# Designing an antibody Fv against HU-beta

The target is the DNA-binding protein HU-beta, from the Terrabacteria group.

Target sequence: MNQRELAWQVAKQLDYNKADVEEIIDCFLRNITTAMAAGEKVRLVGFGIFETHNRAGREGRNPQTGEKIFIPETKTPAFIAGRVLKDAVKHTPQTETPPLS

Starting Fv, numbered sequentially along each chain: VH: EVQLQESGPSLVKPSQTLSLTCSVTGDSITRSLWSWIRKFPGNKLEYMGYITIRGITRYHPSLKSRISITRDTSKNQYYLQLNSVTTEDTATYYCAREPLDYWGQGTSVTVSS VL: DIVLTQSPATLSVTPGDSVSLSCRASQSVDFLLHWYQQKSHESPRLLIKYISTRASGIPSRFSGSGSGTDFTLSINSVETEDFGMYFCQQDERHISTFGGGTKLEIK

A model of the two together, with the target as the first chain:
């Protein structure tokens, strides 16, 4: 299921205009991206938390030349699933891979 | 597993009200969109209407004056009521969960004198 | 109402044949076209959603294609369990419509 299909499913379930829901979801995702890029957490109650993890900068070497280089600090987006979401996925029969926390 | 089962009369007289029940197990009727579809003799399918998560209903325009879809969340059931039936309402009636991935068995209803 | 016209009305084939079923919409349904199979004495079964996405458990011999107003269900190497009715459905409107169906039968 892709983003367009999810948006249309939401629109039908709530009896909303399909194009409006597409715009809402797109804007929703852009706001999460913007908040995370600014170092904020986005907590969706009953679903999970979007947050950013940092890796400290360090010294490395260019694998082509052997020269010393600085590998800058990196930020990695992460999602921490909430209890409700974890419990919902546990009810999937014959689950080989449990939901990630 | 989600299961749907239609129940109601198999024979209804013209001008009476057809009343059907869909009993749902394996899901809460407040978490999904639920629909009624019918299949006429000759294999024509008609989407009759639905009830949303919030209890909002929409109906096929040709049925709007005589159809009602309701629910009882405490029984996990939803209902079809079709008033003033004619022989043209003879069909197999299905309840289904959107996006039409789960269907009941269907119940055959004949409208006849 | 959006009218969906399915052709042919009946298609007689031998197991192993490959077939294509047509569905044409009276106006654009965007990507909101789905396909169902109904065998005798059974409820409809979702085959293909959103033009080309197979539903869970549907064999890869079923595929869908098309855009806008013209859509095709293809069955590569028909098996004996594939005989029955096939319906397209548009989901562009809040109240859907179905095509008149194509009966796939043994020759």
């Amino acid at each position: 299921m892709n983003q367009r299909e999810l948006a249309w499913q939401v629109a039908k379930q709530l009896d909303y205009n399909k194009a409006d829901v597409e715009e809402i979801i797109d804007c929703f995702l852009r706001n999460i991206t913007t908040a995370m890029a600014a170092g904020e957490k986005v907590r969706l109650v009953g679903f999970g938390i979007f947050e950013t993890h940092n890796r400290a900068g360090r010294e490395g070497r260019n694998p082509q030349t052997g020269e010393k280089i600085f590998i800058p600090e990196t930020k990695t987006p992460a999602f921490i699933a909430g209890r409700v979401l974890k419990d919902a996925v546990k009810h999937t029969p014959q689950t080989e891979t449990p939901p990630l926390s | 597993e989600v299961q749907l089962q239609e129940s109601g009369p198999s024979l209804v007289k013209p001008s009476q009200t057809l009343s059907l029940t869909c009993s749902v197990t394996g899901d809460s009727i407040t978490r999904s969109l639920w629909s009624w579809i019918r299949k006429f003799p000759g294999n024509k399918l008609e989407y009759m209407g639905y009830i949303t998560i919030r209890g909002i209903t929409r109906y096929h325009p040709s049925l709007k004056s005589r159809i009602s879809i309701t629910r009882d969340t405490s029984k996990n059931q939803y209902y079809l009521q079709l008033n003033s039936v004619t022989t043209e309402d003879t069909a197999t009636y299905y309840c289904a969960r959107e996006p039409l991935d789960y269907w009941g068995q269907g119940t055959s209803v004949t409208v006849s004198s | 109402d959006i009218v969906l016209t399915q052709s042919p009305a009946t298609l007689s084939v031998t197991p192993g044949d490959s077939v294509s079923l047509s569905c044409r919409a009276s106006q654009s349904v965007d990507f909101l076209l789905h396909w169902y199979q109904q065998k005798s004495h059974e409820s409809p079964r979702l085959l293909i959603k959103y033009i080309s996405t197979r539903a869970s458990g549907i064999p890869s011999r079923f595929s869908g294609s098309g855009s806008g107003t013209d859509f095709t269900l293809s069955i590569n190497s028909v098996e004996t369990e594939d005989f029955g009715m096939y319906f397209c459905q548009q989901d562009e409107r809040h109240i859907s419509t179905f095509g008149g169906g194509t009966k796939l039968e043994i020759k």

All structures and binding effects here are computed rather than measured, with designs compared by how a model scores their interface.

## CDR-H2 and the light-chain loops

The first variant pairs heavy-chain Y50K with light-chain D91S, and it is level with the starting design by the score. The heavy-chain tyrosine hydrogen-bonds to target D15, whereas the lysine puts a positive charge beside target K12. K12 also loses its salt bridges to light-chain D91 and heavy-chain E98. New backbone hydrogen bonds, from light-chain S91 and R93 to K12 and from heavy-chain R54 to target L14, may compensate. The starting sequence remains the working design.

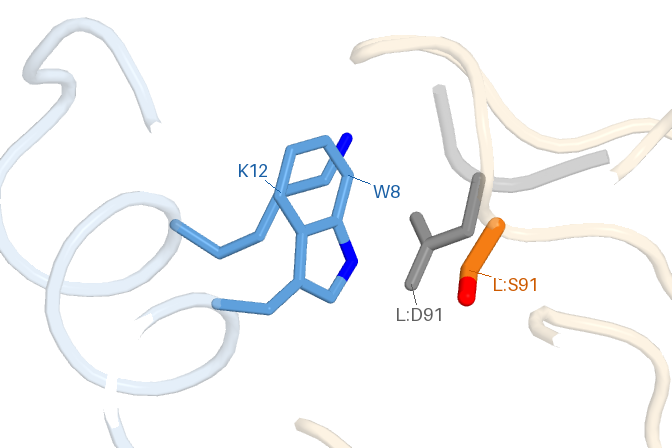
Light-chain D91S beside target W8 and K12, with the old side chain in gray, the new one in orange and target residues in blue. These views use one predicted model apiece and draw its polar contacts as dashes; the text goes by what most predictions agree on, which may be fewer bonds.

Light-chain F31P with light-chain D91Y is inferior by the score. The model cannot place this variant reliably, so only the original contacts offer clues. F31 rests against R4 and E5 on a target helix, and D91 pairs with target K12. Proline offers less surface and constrains the backbone, while tyrosine cannot form a salt bridge, so either could be responsible. Neither is kept.

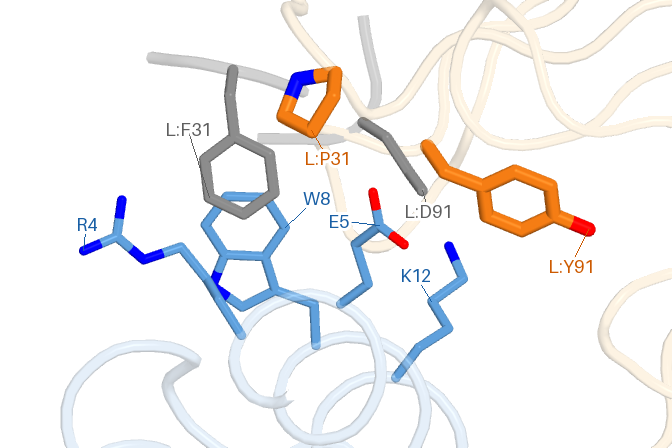
Light-chain F31P and D91Y, with target R4, E5, W8 and K12.

Combining heavy-chain R54P and light-chain Y50K also gives an inferior score and an uncertain binding position. In the working design, the arginine lies against target L14 and hydrogen-bonds to Y16, and the tyrosine covers target E5. Proline could not reproduce that side-chain bond. Lysine might seem a natural partner for E5, but any benefit is invisible in this pair, which is dropped.

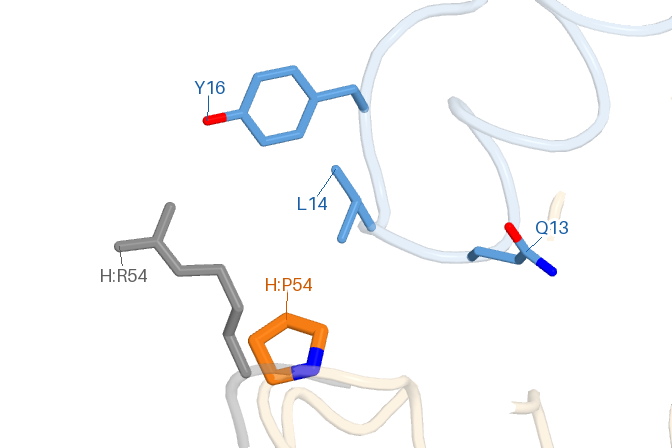
Heavy-chain R54P, with target Q13, L14 and Y16.

## CDR-H3, CDR-L2 and CDR-L3 along the helix

Heavy-chain P99L together with light-chain Y50F is superior by the score. The proline has no consistent contact with the target, but the leucine reaches target W8. The phenylalanine retains the contact with target E5 and adds W8 as well. Covering this large aromatic side chain with nonpolar groups plausibly outweighs the loss of hydrogen bonds from heavy-chain Y50 to target D15 and heavy-chain R54 to target Y16. Both substitutions enter the working design, though this comparison cannot divide the credit.

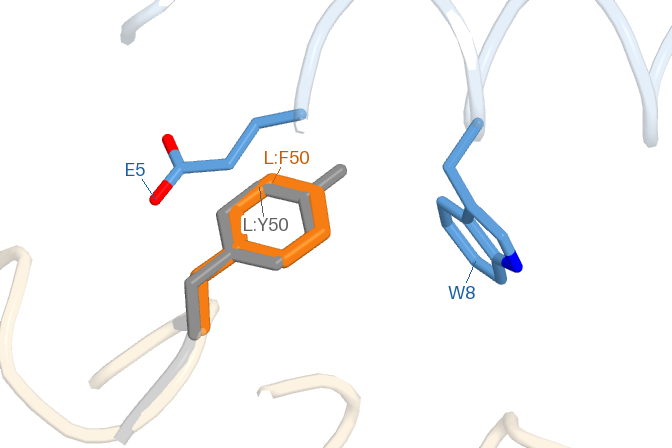
Light-chain Y50F with target E5 and W8, the old binder overlaid on the new pose.

Next come heavy-chain R58Y and light-chain D91F, a pair that proves inferior by the score. The tyrosine touches and hydrogen-bonds to target D15, where the arginine made a salt bridge. The phenylalanine lies against target W8 and K12, but gives up the aspartate's salt bridge to K12. Trading two charge pairs for aromatic contacts may be the cost, and heavy-chain R54 also loses a backbone bond to target L14. The working design is unchanged.

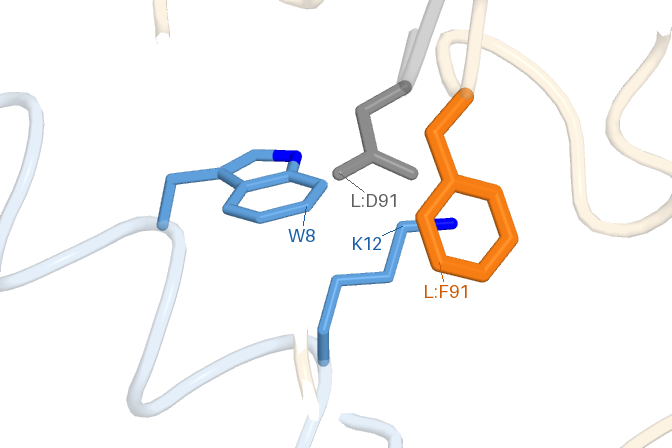
Light-chain D91F, with target W8 and K12.

With light-chain R93Q and H94Q, the design is superior by the score, and both are carried forward. Position 93 makes no lasting target contact before or after, and position 94 only grazes target K12 and D15 in either form. The contacts therefore do not explain the gain. Removing a positive charge from a loop near K12 could help, but that is conjecture.

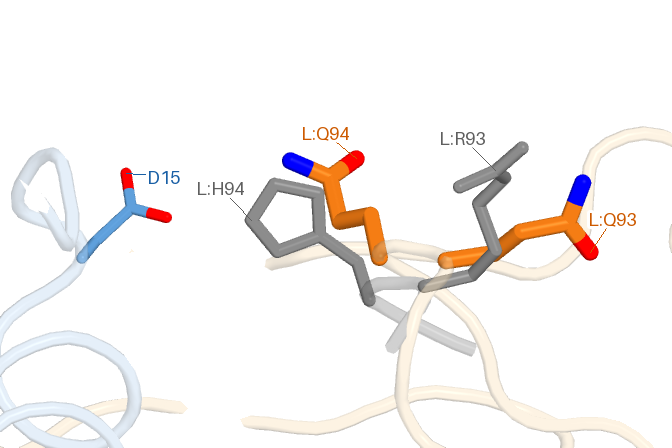
Light-chain H94Q and R93Q, with target D15.

Light-chain F50Y on its own, a return to the starting residue, is inferior by the score. Phenylalanine touches both E5 and W8 on the target, while tyrosine holds only E5, and heavy-chain L99 loses W8 too. The added hydroxyl seems to suit this nonpolar cluster poorly. Because nothing else is substituted, this is direct support for phenylalanine here, and it stays.

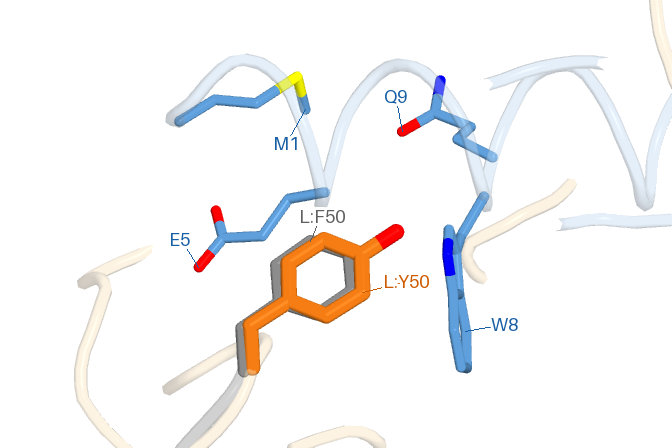
Light-chain F50Y, with target M1, E5, W8 and Q9.

Another single substitution, heavy-chain E98F, comes out superior by the score. The glutamate began as a partner for target K12 but has no stable contact in the working design. Phenylalanine spans target W8, Q9, K12 and Q13, which lie together on one face of the helix.

Around it, heavy-chain S32 gains a hydrogen bond to Q13, heavy-chain Y50 gains one to K12, and light-chain F50 reaches Q9. Light-chain D91 loses its salt bridge to K12. The likely lesson is that long polar side chains also offer carbon surface, and a ring covering several can be worth more than one charge pair. F98 joins the working design.

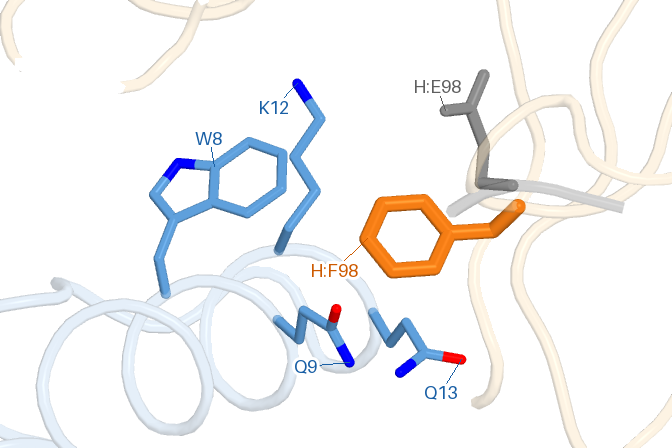
Heavy-chain E98F, with target W8, Q9, K12 and Q13.

## CDR-H1 and CDR-H2 at the end of the helix

Heavy-chain Y50W plus heavy-chain T52Y is far inferior by the score. Y52 makes more contact than the threonine did, lying against target K12, Q13 and D15 and hydrogen-bonding to D15. W50, however, only brushes K12, which the original tyrosine both covered and hydrogen-bonded. Heavy-chain R54 also swaps its bond to the target L14 backbone for one to Y16. Two larger rings may disturb the loop's fit, and the pair is discarded.

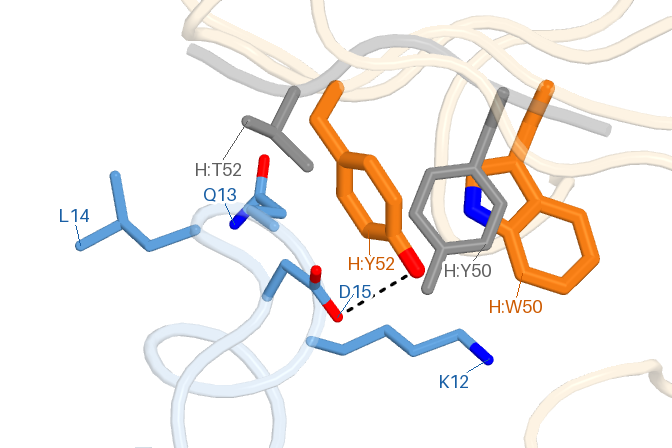
Heavy-chain T52Y and Y50W, with target K12, Q13, L14 and D15.

In the same loop, heavy-chain R54I and I56E leave the design far inferior by the score. Isoleucine at 54 still touches target L14, but loses the arginine's backbone hydrogen bond and its contact with target Y16. At 56, a nonpolar contact with target D15 gives way to a negative charge beside that aspartate. Repulsion and lost bonds, including heavy-chain Y50's to target K12, could all contribute. R54 and I56 are retained.

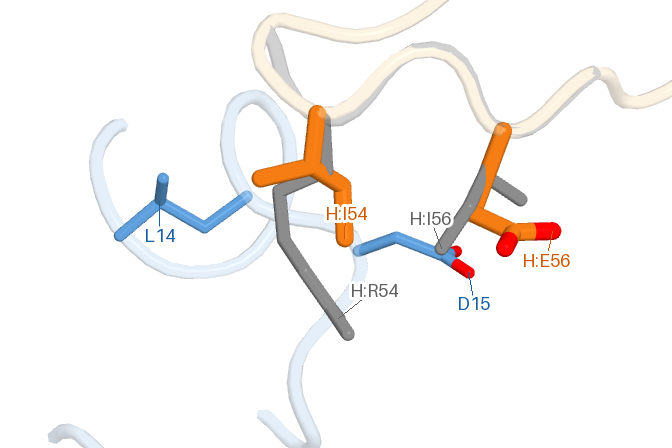
Heavy-chain R54I and I56E with target L14 and D15, the old binder overlaid on the new pose.

The variant carrying heavy-chain I53Y and light-chain F50Y is far inferior by the score and is set aside. Position 53 keeps its backbone-to-backbone hydrogen bond with target Q13 and its contacts with Q13 and L14. The light-chain tyrosine even adds a hydrogen bond to target Q9, while heavy-chain Y50 loses its bond to target K12. F50Y was already unfavorable alone, but these modest contact changes do little to explain so large a drop.

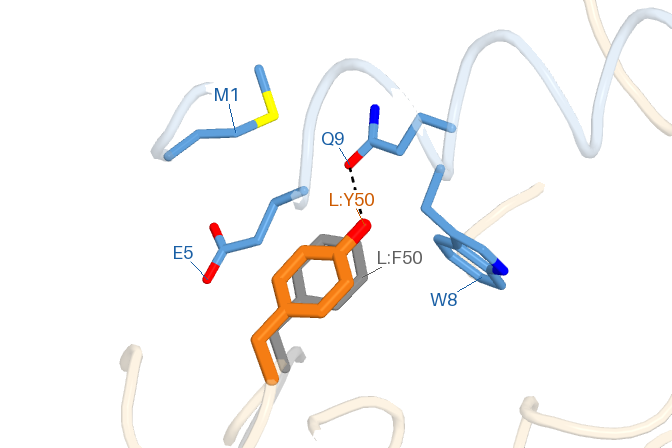
Light-chain F50Y, with target M1, E5, W8 and Q9.

When heavy-chain L33F accompanies light-chain F50Y, the score is again far inferior, and no dependable pose emerges. In the working design, L33 fits against target K12 and Q13, the same residues that heavy-chain F98 covers. A second ring might crowd that space, although its effect cannot be separated from that of F50Y. Neither is adopted.

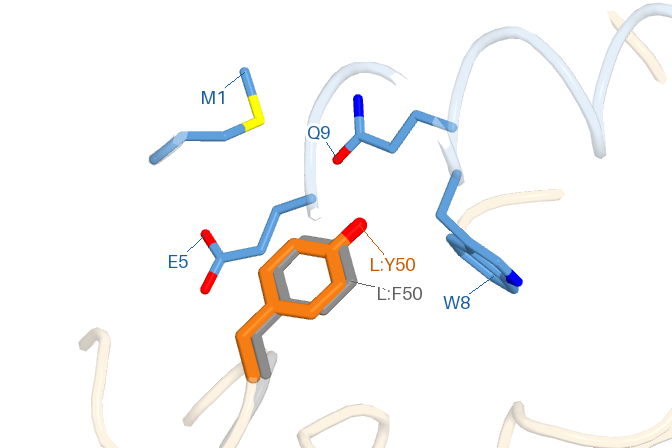
Light-chain F50Y with target M1, E5, W8 and Q9, the variant overlaid on the earlier design's pose.

## CDR-H3 and the light chain's acidic residues

By the score, heavy-chain F98I with light-chain E92P is far inferior. Isoleucine keeps target K12 and Q13 but reaches neither W8 nor Q9, suggesting that a branched nonpolar side chain cannot match the ring's coverage. Proline removes the glutamate's salt bridge to target K18 and makes no steady contact of its own. Light-chain D91 regains its salt bridge to K12, evidently without making up the difference. The working design keeps F98 and E92.

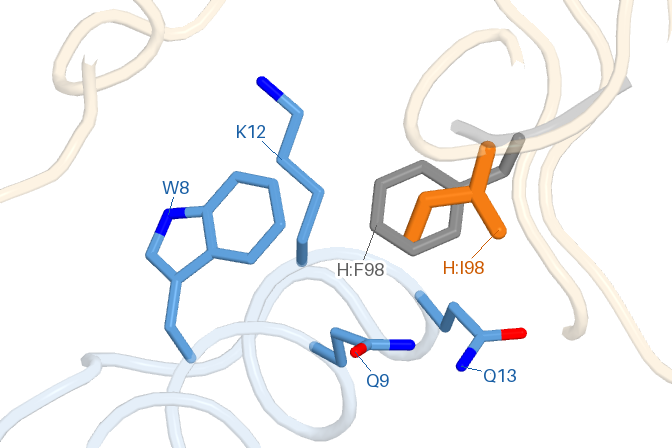
Heavy-chain F98I, with target W8, Q9, K12 and Q13.

Light-chain F50Y and D91Q together rate as inferior by the score. Glutamine touches target W8 as the aspartate did, and tyrosine keeps the phenylalanine's contacts while adding a hydrogen bond to target Q9. Across the interface, heavy-chain R54 loses its bond to the target L14 backbone. F50Y could account for the decline by itself, so this says little about glutamine at 91. Both are left behind.

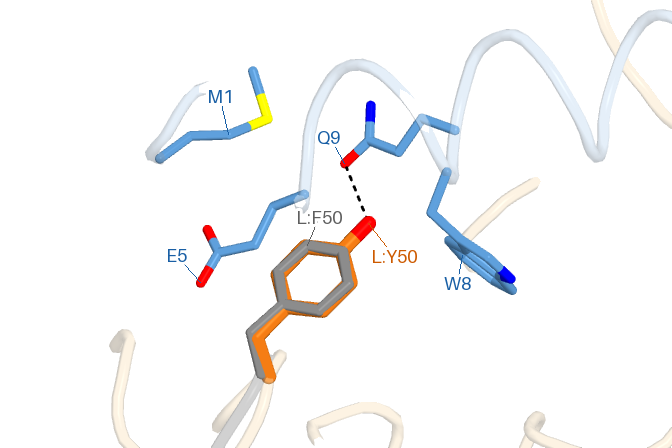
Light-chain F50Y, with target M1, E5, W8 and Q9.

Substituting light-chain D30Q and D91I yields a far inferior score, and the binder shifts on the target. Q30 touches target W8 instead of forming a salt bridge with R4, while I91 moves from W8 to target K12, adding a backbone hydrogen bond. Heavy-chain Y50 picks up target D15, but heavy-chain S32 and L33 lose their hold on Q13, and L33 also leaves K12. The new position seems to cost more than it gains, and the variant is dropped.

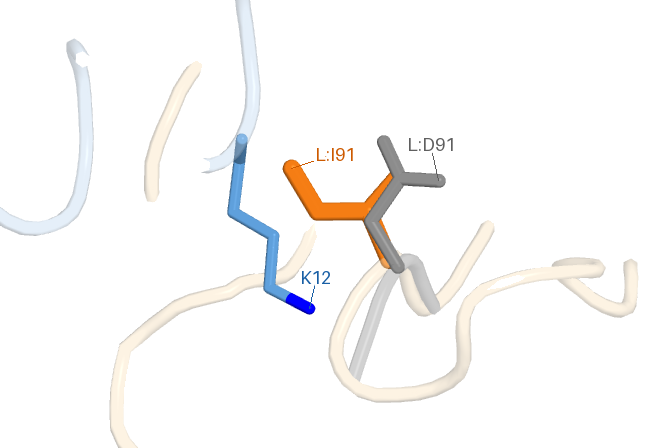
Light-chain D91I with target K12, the old binder overlaid on the new pose.

Heavy-chain F98D paired with light-chain F50Y is inferior by the score. Aspartate touches and hydrogen-bonds to target Q13, but gives up the ring's contacts with W8, Q9 and K12. The light-chain tyrosine holds target E5 and W8 without Q9. Light-chain D91 recovers its salt bridge to K12, yet hydrogen bonds from heavy-chain S32 and Y50 and light-chain Q94 disappear. This fits a preference for a ring at 98, though F50Y clouds the comparison. Both phenylalanines stay.

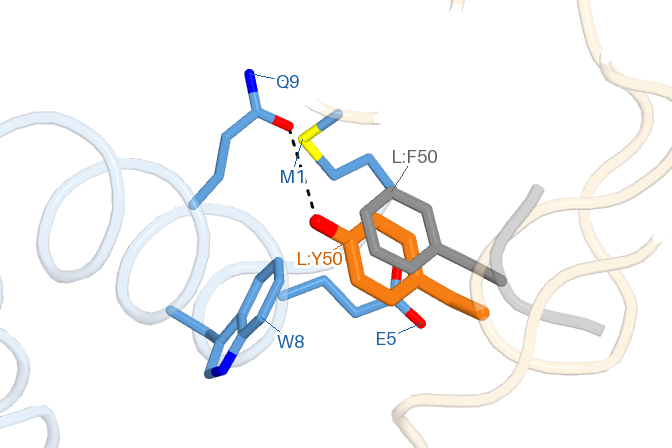
Light-chain F50Y, with target M1, E5, W8 and Q9.

Light-chain D30N alone leaves the score essentially unchanged. Asparagine only skims target R4, with which the aspartate formed a salt bridge. That charge pair apparently contributes little, perhaps because water competes for it. With nothing gained, the working design keeps D30.

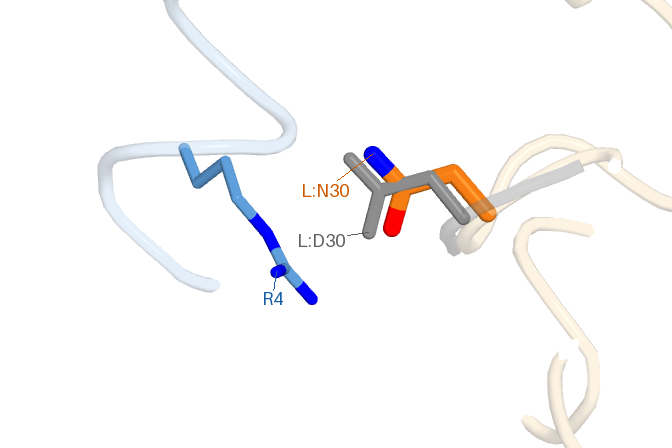
Light-chain D30N, with target R4.

## What HU-beta wants from a binder

The best design carries heavy-chain E98F and P99L with light-chain Y50F, R93Q and H94Q. It is far superior to the start by the score, and its interface is predicted with moderate confidence.

Final design: VH: EVQLQESGPSLVKPSQTLSLTCSVTGDSITRSLWSWIRKFPGNKLEYMGYITIRGITRYHPSLKSRISITRDTSKNQYYLQLNSVTTEDTATYYCARFLLDYWGQGTSVTVSS VL: DIVLTQSPATLSVTPGDSVSLSCRASQSVDFLLHWYQQKSHESPRLLIKFISTRASGIPSRFSGSGSGTDFTLSINSVETEDFGMYFCQQDEQQISTFGGGTKLEIK

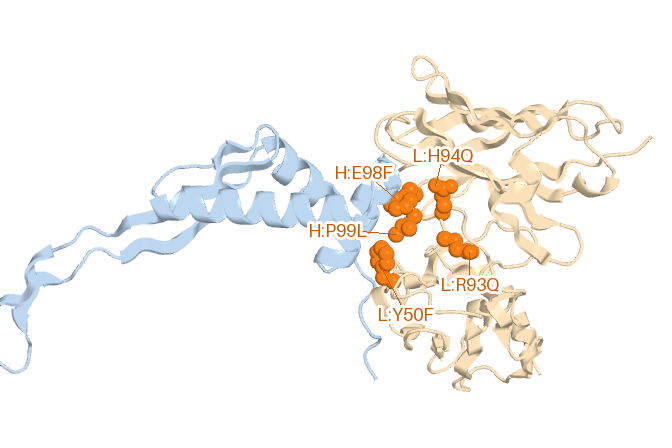
The whole final complex, with the target in pale blue, the binder in pale orange and side chains that differ from the start as orange spheres.

Above all, the predictions favor nonpolar coverage of the target's helix face at W8, Q9, K12 and Q13. Phenylalanine at heavy-chain 98 and light-chain 50 has the clearest support, since each was tested by a single substitution. Heavy-chain L99 and light-chain F31, L32 and D91 complete the surroundings of W8.

Toward the helix end and the following loop, the favored design mixes close fit with polar bonds. Heavy-chain Y50 and light-chain Q94 hydrogen-bond to target K12, and heavy-chain S32 and I53 to Q13, with heavy-chain L33 alongside. Heavy-chain R54 bonds to the target L14 backbone. Salt bridges join heavy-chain R58 to target D15 and light-chain E92 to target K18, although neither was tested alone. The one to target R4 appears dispensable.

The predictions argue against tyrosine at light-chain 50, even when it adds a hydrogen bond. More tentatively, because the evidence comes from paired substitutions, they disfavor smaller side chains at heavy-chain 98, bulkier rings in CDR-H1 and CDR-H2, large nonpolar residues at light-chain 91, prolines in place of contacting residues, and a negative charge beside target D15.